The target is the flagellar protein FliS from Planctomycetaceae.

Target sequence: MSFAQQAYRRSTQTQWTRIDLLLALYAATERTLLAGAAAVEQNDLDQASAKAVHARKQLLAILEGVEPGPDGGADNIRRLLTFCHHCVNVNTSASWNDAARIIRTLKSAFEGVQDEARQLEAAGEIPSLDVTSRRAVVA

Starting nanobody, numbered sequentially along its chain: QVQLQESGGGLVQPGGSLRLSCAASGDISSILLMGWYRQSPGKQRELVATIFSYGIIIHVYSVKGRFTISRENAKNAWYLQMNSLKPEDTGVYYCHAEFRGSDDSWGQGTQVTVSS

This is the structural model for those sequences.
């Protein structure tokens, strides 16, 4: 069960769409990566290790939601997510920050389609977040 | 340190085209990504397109198929070719770059107005 799915369960009384859950996962991932960068900068090895565990789970959750598309955009997102995972493994303050910047940029790209993705999901043209929205992975 | 300068904005009719240029001066050896953002009146600045230093490109869905970002390494420049322009594309377009280990760099912005 992904981190975003757990957050969804705790807040099911709100109008929480599948694109909103994806964007929340990106935002949480960005925060985790920035916290990992800060932990490494402060030489807090226990906190850096804890953030690495969270970040890898979050990156995997995002990656599992990426569906192959006919135009190659999904492949670009997968390559960027793989690079983010590598940055966490390198485990320097700079590498954690690089990953955070990539995640922020991906989040910004999906924010631009948020209203359209909500409409398609409401019409049943995009499956739930657990089976990946094609609109959410097109860049 | 790094200075970004946009050019190519202006007034154009719907369906028209513009090509924005961004020239970078200074040391860009640590560049991670470069791109374009835009801001319409009363709205927050939003991403339009980005090139990551490894050549991976992202366009937001609202401009996919109409706008194309490209890079010219020899000139330390990147471009936004904007075709089939719509009134909704009106706004101030900002050149943007991020560098390893430093703050973002932003241009001053160039106005794009799509109007009859």
């Amino acid at each position: 069960m992904s981190f975003a799915q757990q957050a969804y369960r705790r807040s099911t009384q709100t109008q929480w769409t599948r694109i909103d859950l994806l964007l929340a996962l990106y935002a949480a991932t960005e925060r985790t990566l920035l916290a990992g960068a800060a932990a490494v900068e402060q030489n807090d090895l226990d906190q850096a290790s804890a953030k690495a565990v969270h970040a890898r789970k979050q990156l995997l959750a995002i990656l599992e939601g990426v569906e192959p598309g006919p135009d190659g955009g999904a492949d670009n997102i997968r390559r960027l997510l793989t690079f983010c995972h590598h940055c966490v493994n390198v485990n320097t303050s700079a590498s954690w920050n690089d990953a955070a910047r990539i995640i922020r940029t991906l989040k910004s790209a999906f924010e631009g389609v948020q209203d359209e993705a909500r409409q398609l999901e409401a019409a049943g043209e995009i499956p739930s977040l657990d089976v990946t929205s094609r609109r959410a992975v097109v860049a | 340190q790094v200075q970004l300068q946009e050019s190519g904005g202006g007034l154009v009719q719907p369906g028209g085209s513009l090509r924005l240029s961004c020239a970078a001066s200074g040391d860009i050896s640590s560049i991670l990504l470069m791109g374009w953002y835009r801001q319409s009146p009363g709205k927050q600045r939003e991403l339009v397109a980005t090139i990551f230093s490894y050549g991976i490109i992202i366009h937001v869905y609202s401009v996919k198929g109409r706008f194309t970002i490209s890079r010219e390494n020899a000139k330390n420049a990147w471009y936004l070719q904007m075709n089939s322009l719509k009134p909704e594309d009106t706004g101030v377009y900002y050149c943007h770059a991020e560098f390893r280990g430093s703050d973002d760099s932003w241009g001053q912005g160039t106005q794009v107005t799509v109007s009859s």

All structures and binding effects described here are computed predictions, not measurements.

The first candidate carries L33->Y, F52->R, Y54->F and I58->L. In CDR1, L33 grazes the target's T105. In CDR2, F52 packs against target L80, I102 and T105, Y54 against F83, and I58 against L80 and L106. With these mutations, the predicted verdict for binding is impairment, and no reliable pose emerges. Putting charged arginine against a largely nonpolar patch may be costly, though no mutation is tested alone.

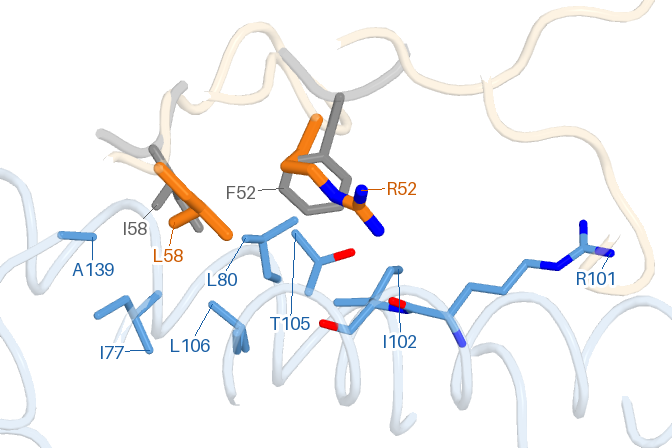
I58->L and F52->R are overlaid on the earlier pose near target L80, I102, T105 and L106, with old side chains gray, new ones orange and target residues blue. Dashes in these pictures mark polar contacts in a single prediction; the description keeps to bonds found in a majority of the models.

Next come T50->W, Y54->T, R100->P and S102->Y. T50 rests on target T105 and Y54 on F83. In CDR3, R100 forms a salt bridge with target D98, and S102 a backbone hydrogen bond with R101. I read the prediction as a loss for binding. The complex cannot be placed with confidence; tryptophan's bulk or proline's rigidity could be responsible.

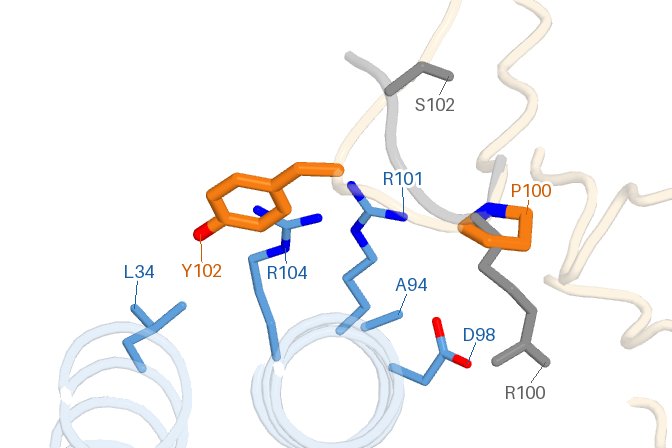
S102->Y and R100->P are overlaid on the earlier pose near target D98, R101 and R104.

Another candidate combines L32->S, E98->K, R100->Y and G101->S. Binder L32 packs against target D98 and R101, E98 pairs with target R101 and R104, R100 pairs with target D98, and G101 brushes target R101. Predicted affinity is compromised. The pose is uncertain, and lysine facing two arginines is one plausible cause.

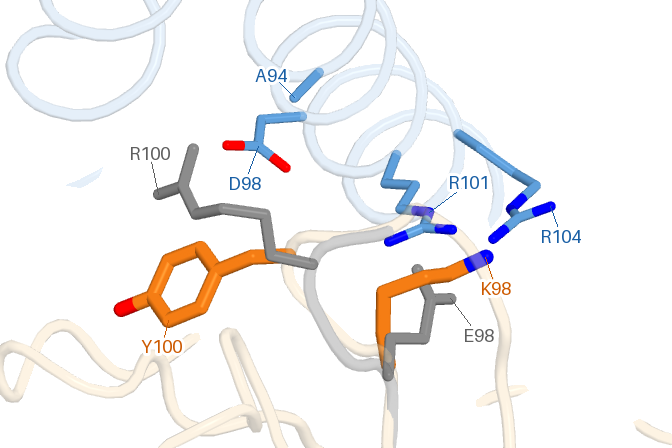
E98->K and R100->Y are overlaid on the earlier pose near target D98, R101 and R104.

Y54->Q replaces the CDR2 ring that leans on target F83. Versus the still unchanged starting design, this variant is predicted to be the stronger binder, and it becomes the best design so far. Glutamine also packs against F83, so an aromatic ring seems unnecessary here, although the contacts do not explain the gain.

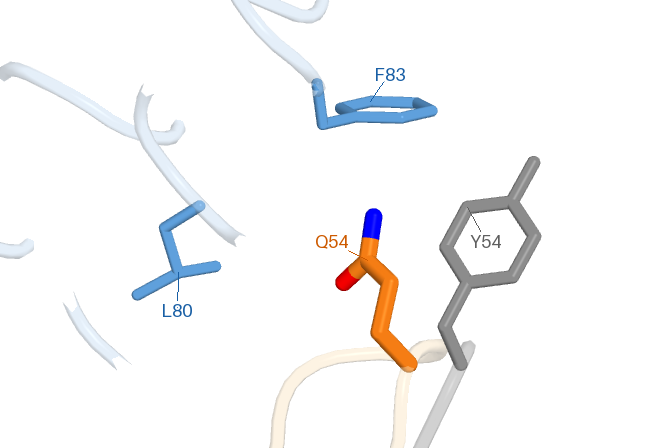
Y54->Q is shown with target L80 and F83.

I56->V trims a CDR2 side chain lying against target N76, R79 and L80. Engineered into the best design so far, it tightens predicted binding and is kept. Valine holds the same contacts, while binder L32 gains target F83 and I102, and Q54 gains a backbone hydrogen bond with target R79. The smaller residue may let the loops settle closer, outweighing the loss of binder R100's salt bridge.

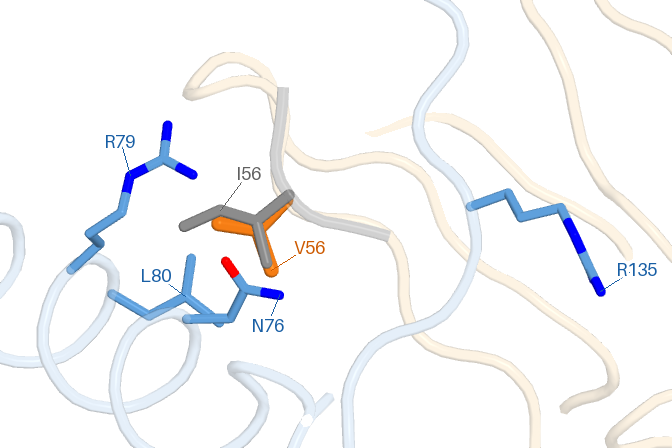
I56->V is shown with target N76, R79 and L80.

S102->G removes the side chain of a CDR3 residue whose backbone hydrogen-bonds to target R101. If it is introduced, the computed verdict is essentially no change, and serine stays. The bond survives, as might be expected of one that needs no side chain.

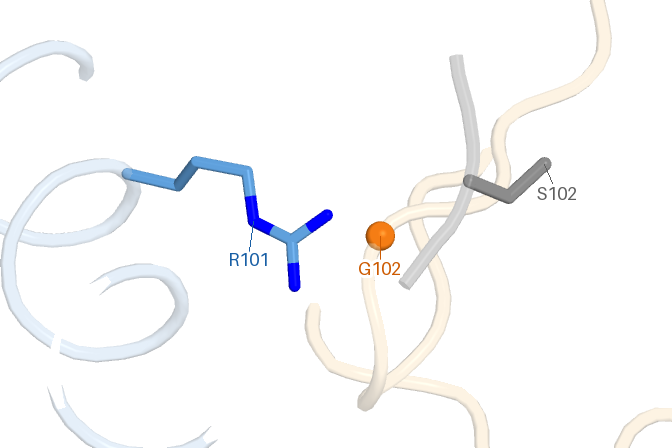
S102->G is shown with target R101.

L32->I alters the CDR1 residue now touching target F83, D98, R101 and I102. As I see the prediction, this is a large loss for binding. The pose shifts and isoleucine retains only D98; binder R100 recovers its salt bridge, but that does not compensate. Branching nearer the backbone probably prevents the fit that leucine achieves.

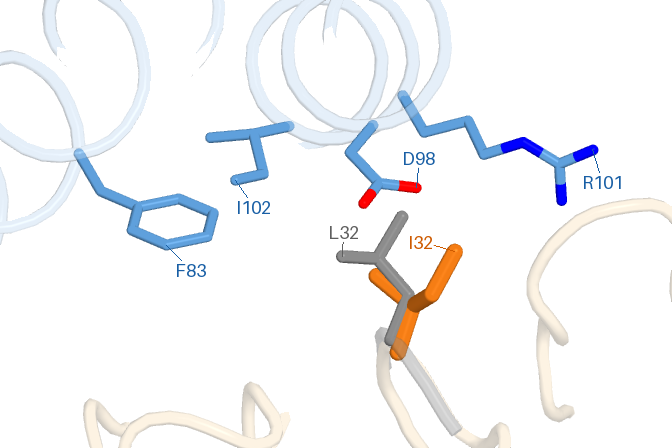
L32->I is shown with target F83, D98, R101 and I102.

L33->V, F52->L, I57->V and G101->Y arrive together. F52 sits against target L80, I102 and T105, whereas the other three only skim the target: L33 at R101 and T105, I57 at V137, and G101 at R101. Expected affinity falls into the severely compromised class. No dependable pose is found. Losing the ring at 52 or crowding CDR3 might each contribute.

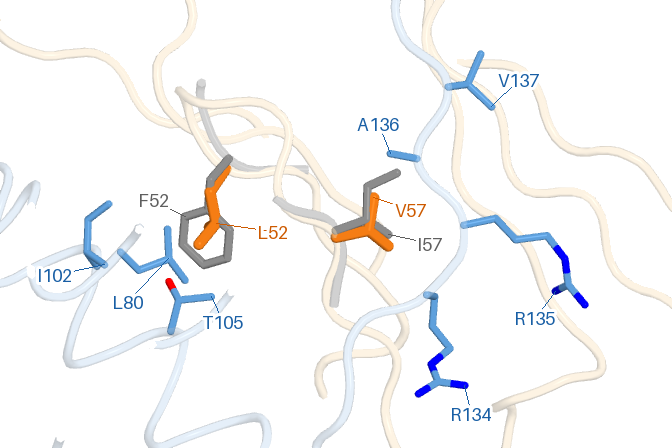
F52->L and I57->V are overlaid on the earlier pose near target L80, I102, T105 and V137.

R100->Y, on its own, replaces the CDR3 arginine packed against target D98. Versus the best design so far, the variant is predicted to be a much weaker binder. The tyrosine lies against target F83 instead, and framework Y61 gains contact with target V113 and a hydrogen bond to E116. These contacts do not account for the drop.

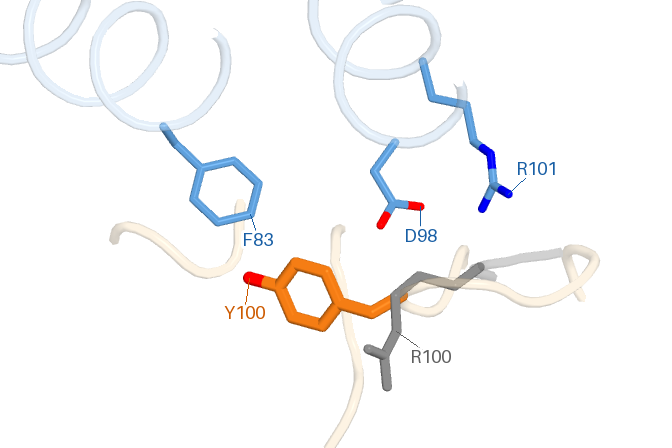
R100->Y is shown with target F83, D98 and R101.

The next candidate joins L33->I, I57->Q, E98->Y and R100->Y. Beforehand, L33 grazes target R101 and T105, I57 grazes V137, E98 forms salt bridges with target R101 and R104, and R100 rests on target D98. Built into the best design so far, the set tightens modelled binding, and all four are carried forward.

In a shifted pose, I33 packs against target R101 and I102. Y98 packs against target D98 and R101 and hydrogen-bonds to D98, including its backbone. Y100 meets target F83, while Q57 has no lasting contact. Binder D104 now pairs with target R101 and Y61 reaches V113, although binder L32, F99 and S102 lose their contacts with R101. The new packing and hydrogen bonds may outweigh the old salt bridges. No single mutation can take the credit, but since R100->Y does badly alone, its effect appears to depend on the accompanying changes.

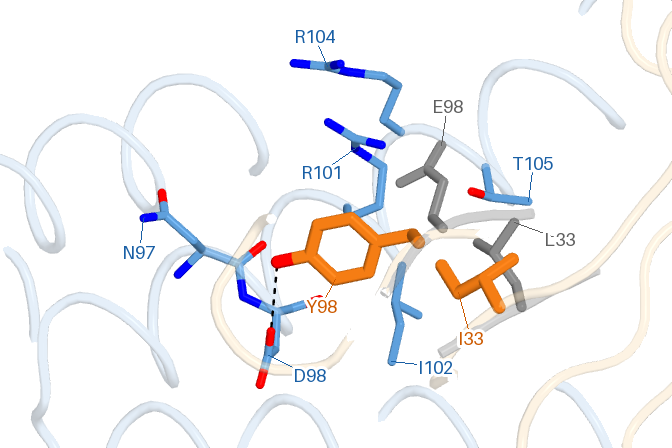
E98->Y and L33->I are shown with target D98, R101, I102, R104 and T105.

Y100->F takes the hydroxyl off the CDR3 ring touching target F83. With this mutation, the predicted verdict is about no change, so tyrosine remains. The pose moves, yet phenylalanine still meets F83, suggesting that the ring supplies the contact and the hydroxyl adds little.

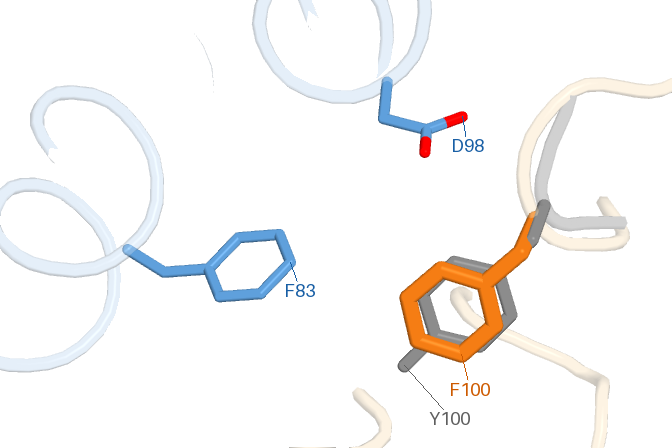
Y100->F is shown with target F83 and D98.

L32->S shortens the CDR1 side chain nestled against target F83, D98 and I102. To my eye, the calculation shows a loss for binding. Serine makes no stable contact and binder Q54 loses its bond to target R79, though Y100 picks up target D98. Together with the isoleucine result, this suggests that the site needs both leucine's nonpolar reach and its shape.

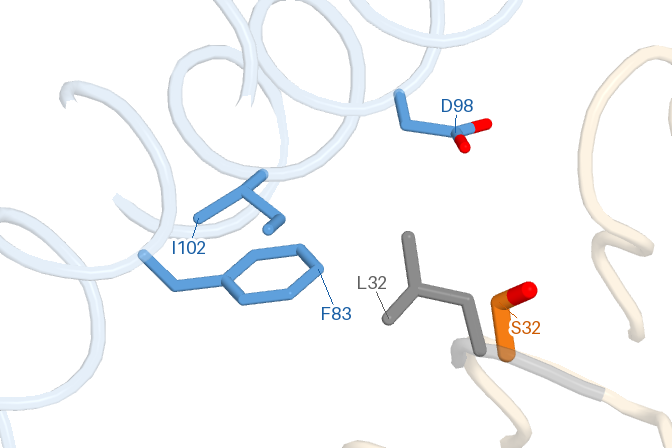
L32->S is shown with target F83, D98 and I102.

T50->E puts a charge where CDR2 rests on target T105. Predicted affinity class: compromised. Glutamate forms a salt bridge with target R101 and a hydrogen bond with T105, and binder F52 and V56 gain contacts as the pose shifts. However, L32 leaves target F83 and D98, and I33 leaves I102. The longer side chain probably wins its polar bonds at the expense of more valuable CDR1 packing.

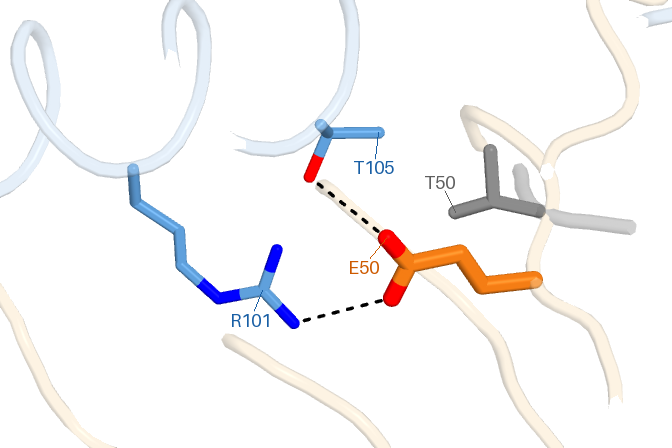
T50->E is shown with target R101 and T105.

Another candidate brings L32->F, F52->W, H96->D and Y98->P. L32 touches target F83, D98 and I102, and F52 touches L80, I102 and T105. In CDR3, H96 brushes target R101, while Y98 hydrogen-bonds to target D98 and packs against R101. Versus the best design so far, this is expected to be a far weaker binder, and it has no trustworthy pose. Larger rings may overfill the nonpolar patch, and proline cannot reproduce tyrosine's hydrogen bonds, but these effects cannot be separated.

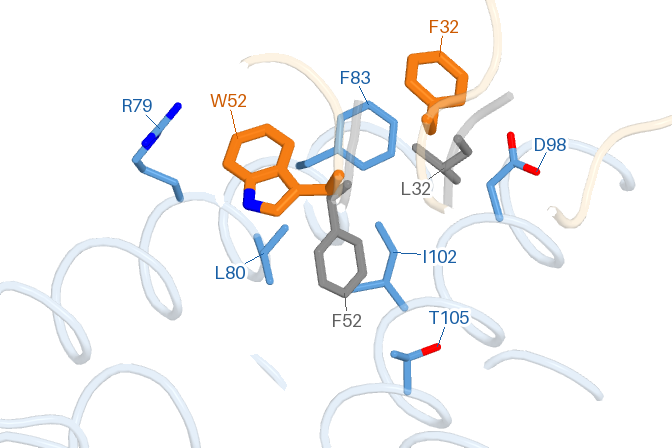
F52->W and L32->F are overlaid on the earlier pose near target L80, F83, D98, I102 and T105.

F99->G strips the ring from a CDR3 residue that only grazes target D98. Introduced into the best design so far, it loosens predicted binding. The faint contact persists and so offers no explanation; glycine may leave the loop too flexible to present Y98 and Y100 well.

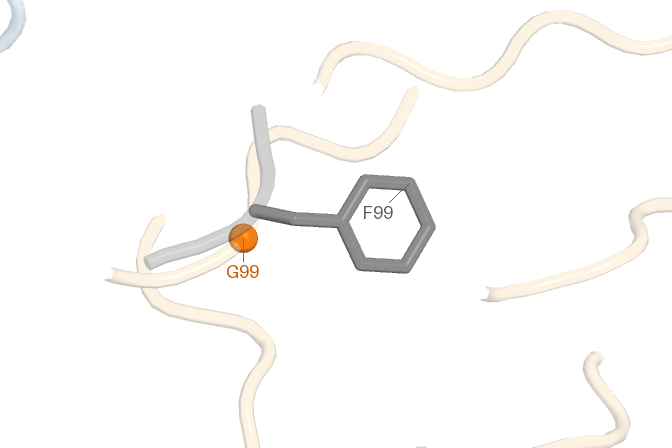
F99->G is shown with no target residue near enough to be drawn.

The overall best design carries L33->I, Y54->Q, I56->V, I57->Q, E98->Y and R100->Y. It is predicted to bind far better than the start, with a confidently modelled interface.

Final sequence: QVQLQESGGGLVQPGGSLRLSCAASGDISSILIMGWYRQSPGKQRELVATIFSQGVQIHVYSVKGRFTISRENAKNAWYLQMNSLKPEDTGVYYCHAYFYGSDDSWGQGTQVTVSS

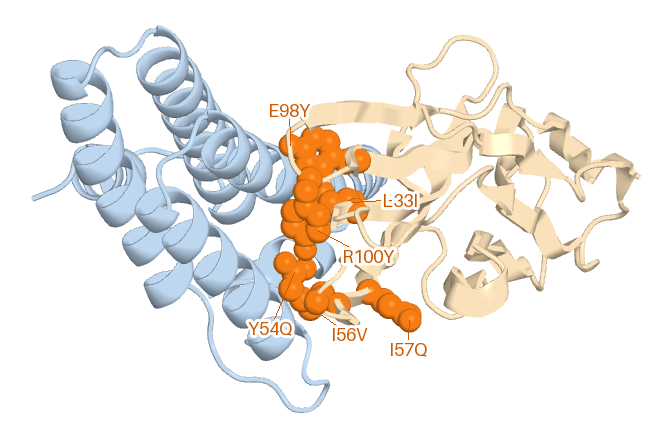
The final complex shows the target in pale blue and the binder in pale orange, with side chains that differ from the start as orange spheres.

On this target, the predictions favor well-fitted nonpolar packing over the helical surface formed by L80, F83, I102 and T105. The binder supplies it through leucine at 32, isoleucine at 33, phenylalanine at 52 and a compact threonine at 50. Glutamine at 54 and valine at 56 suit the neighboring stretch around target N76, R79 and L80, while framework L47 and Y61 cover target S108, A109 and V113. Around target D98 and R101, the favored arrangement is a hydrogen-bonding tyrosine at binder 98 and an aspartate at 104. Tyrosine or phenylalanine at binder 100 can meet target F83, but tyrosine there is favored only alongside the changes at 33, 57 and 98.

The predictions argue against isoleucine or serine at binder 32, glycine at 99, and glutamate at 50, where an added salt bridge comes with lost packing. Replacing binder F52 also looks risky, although it is only tried alongside other mutations.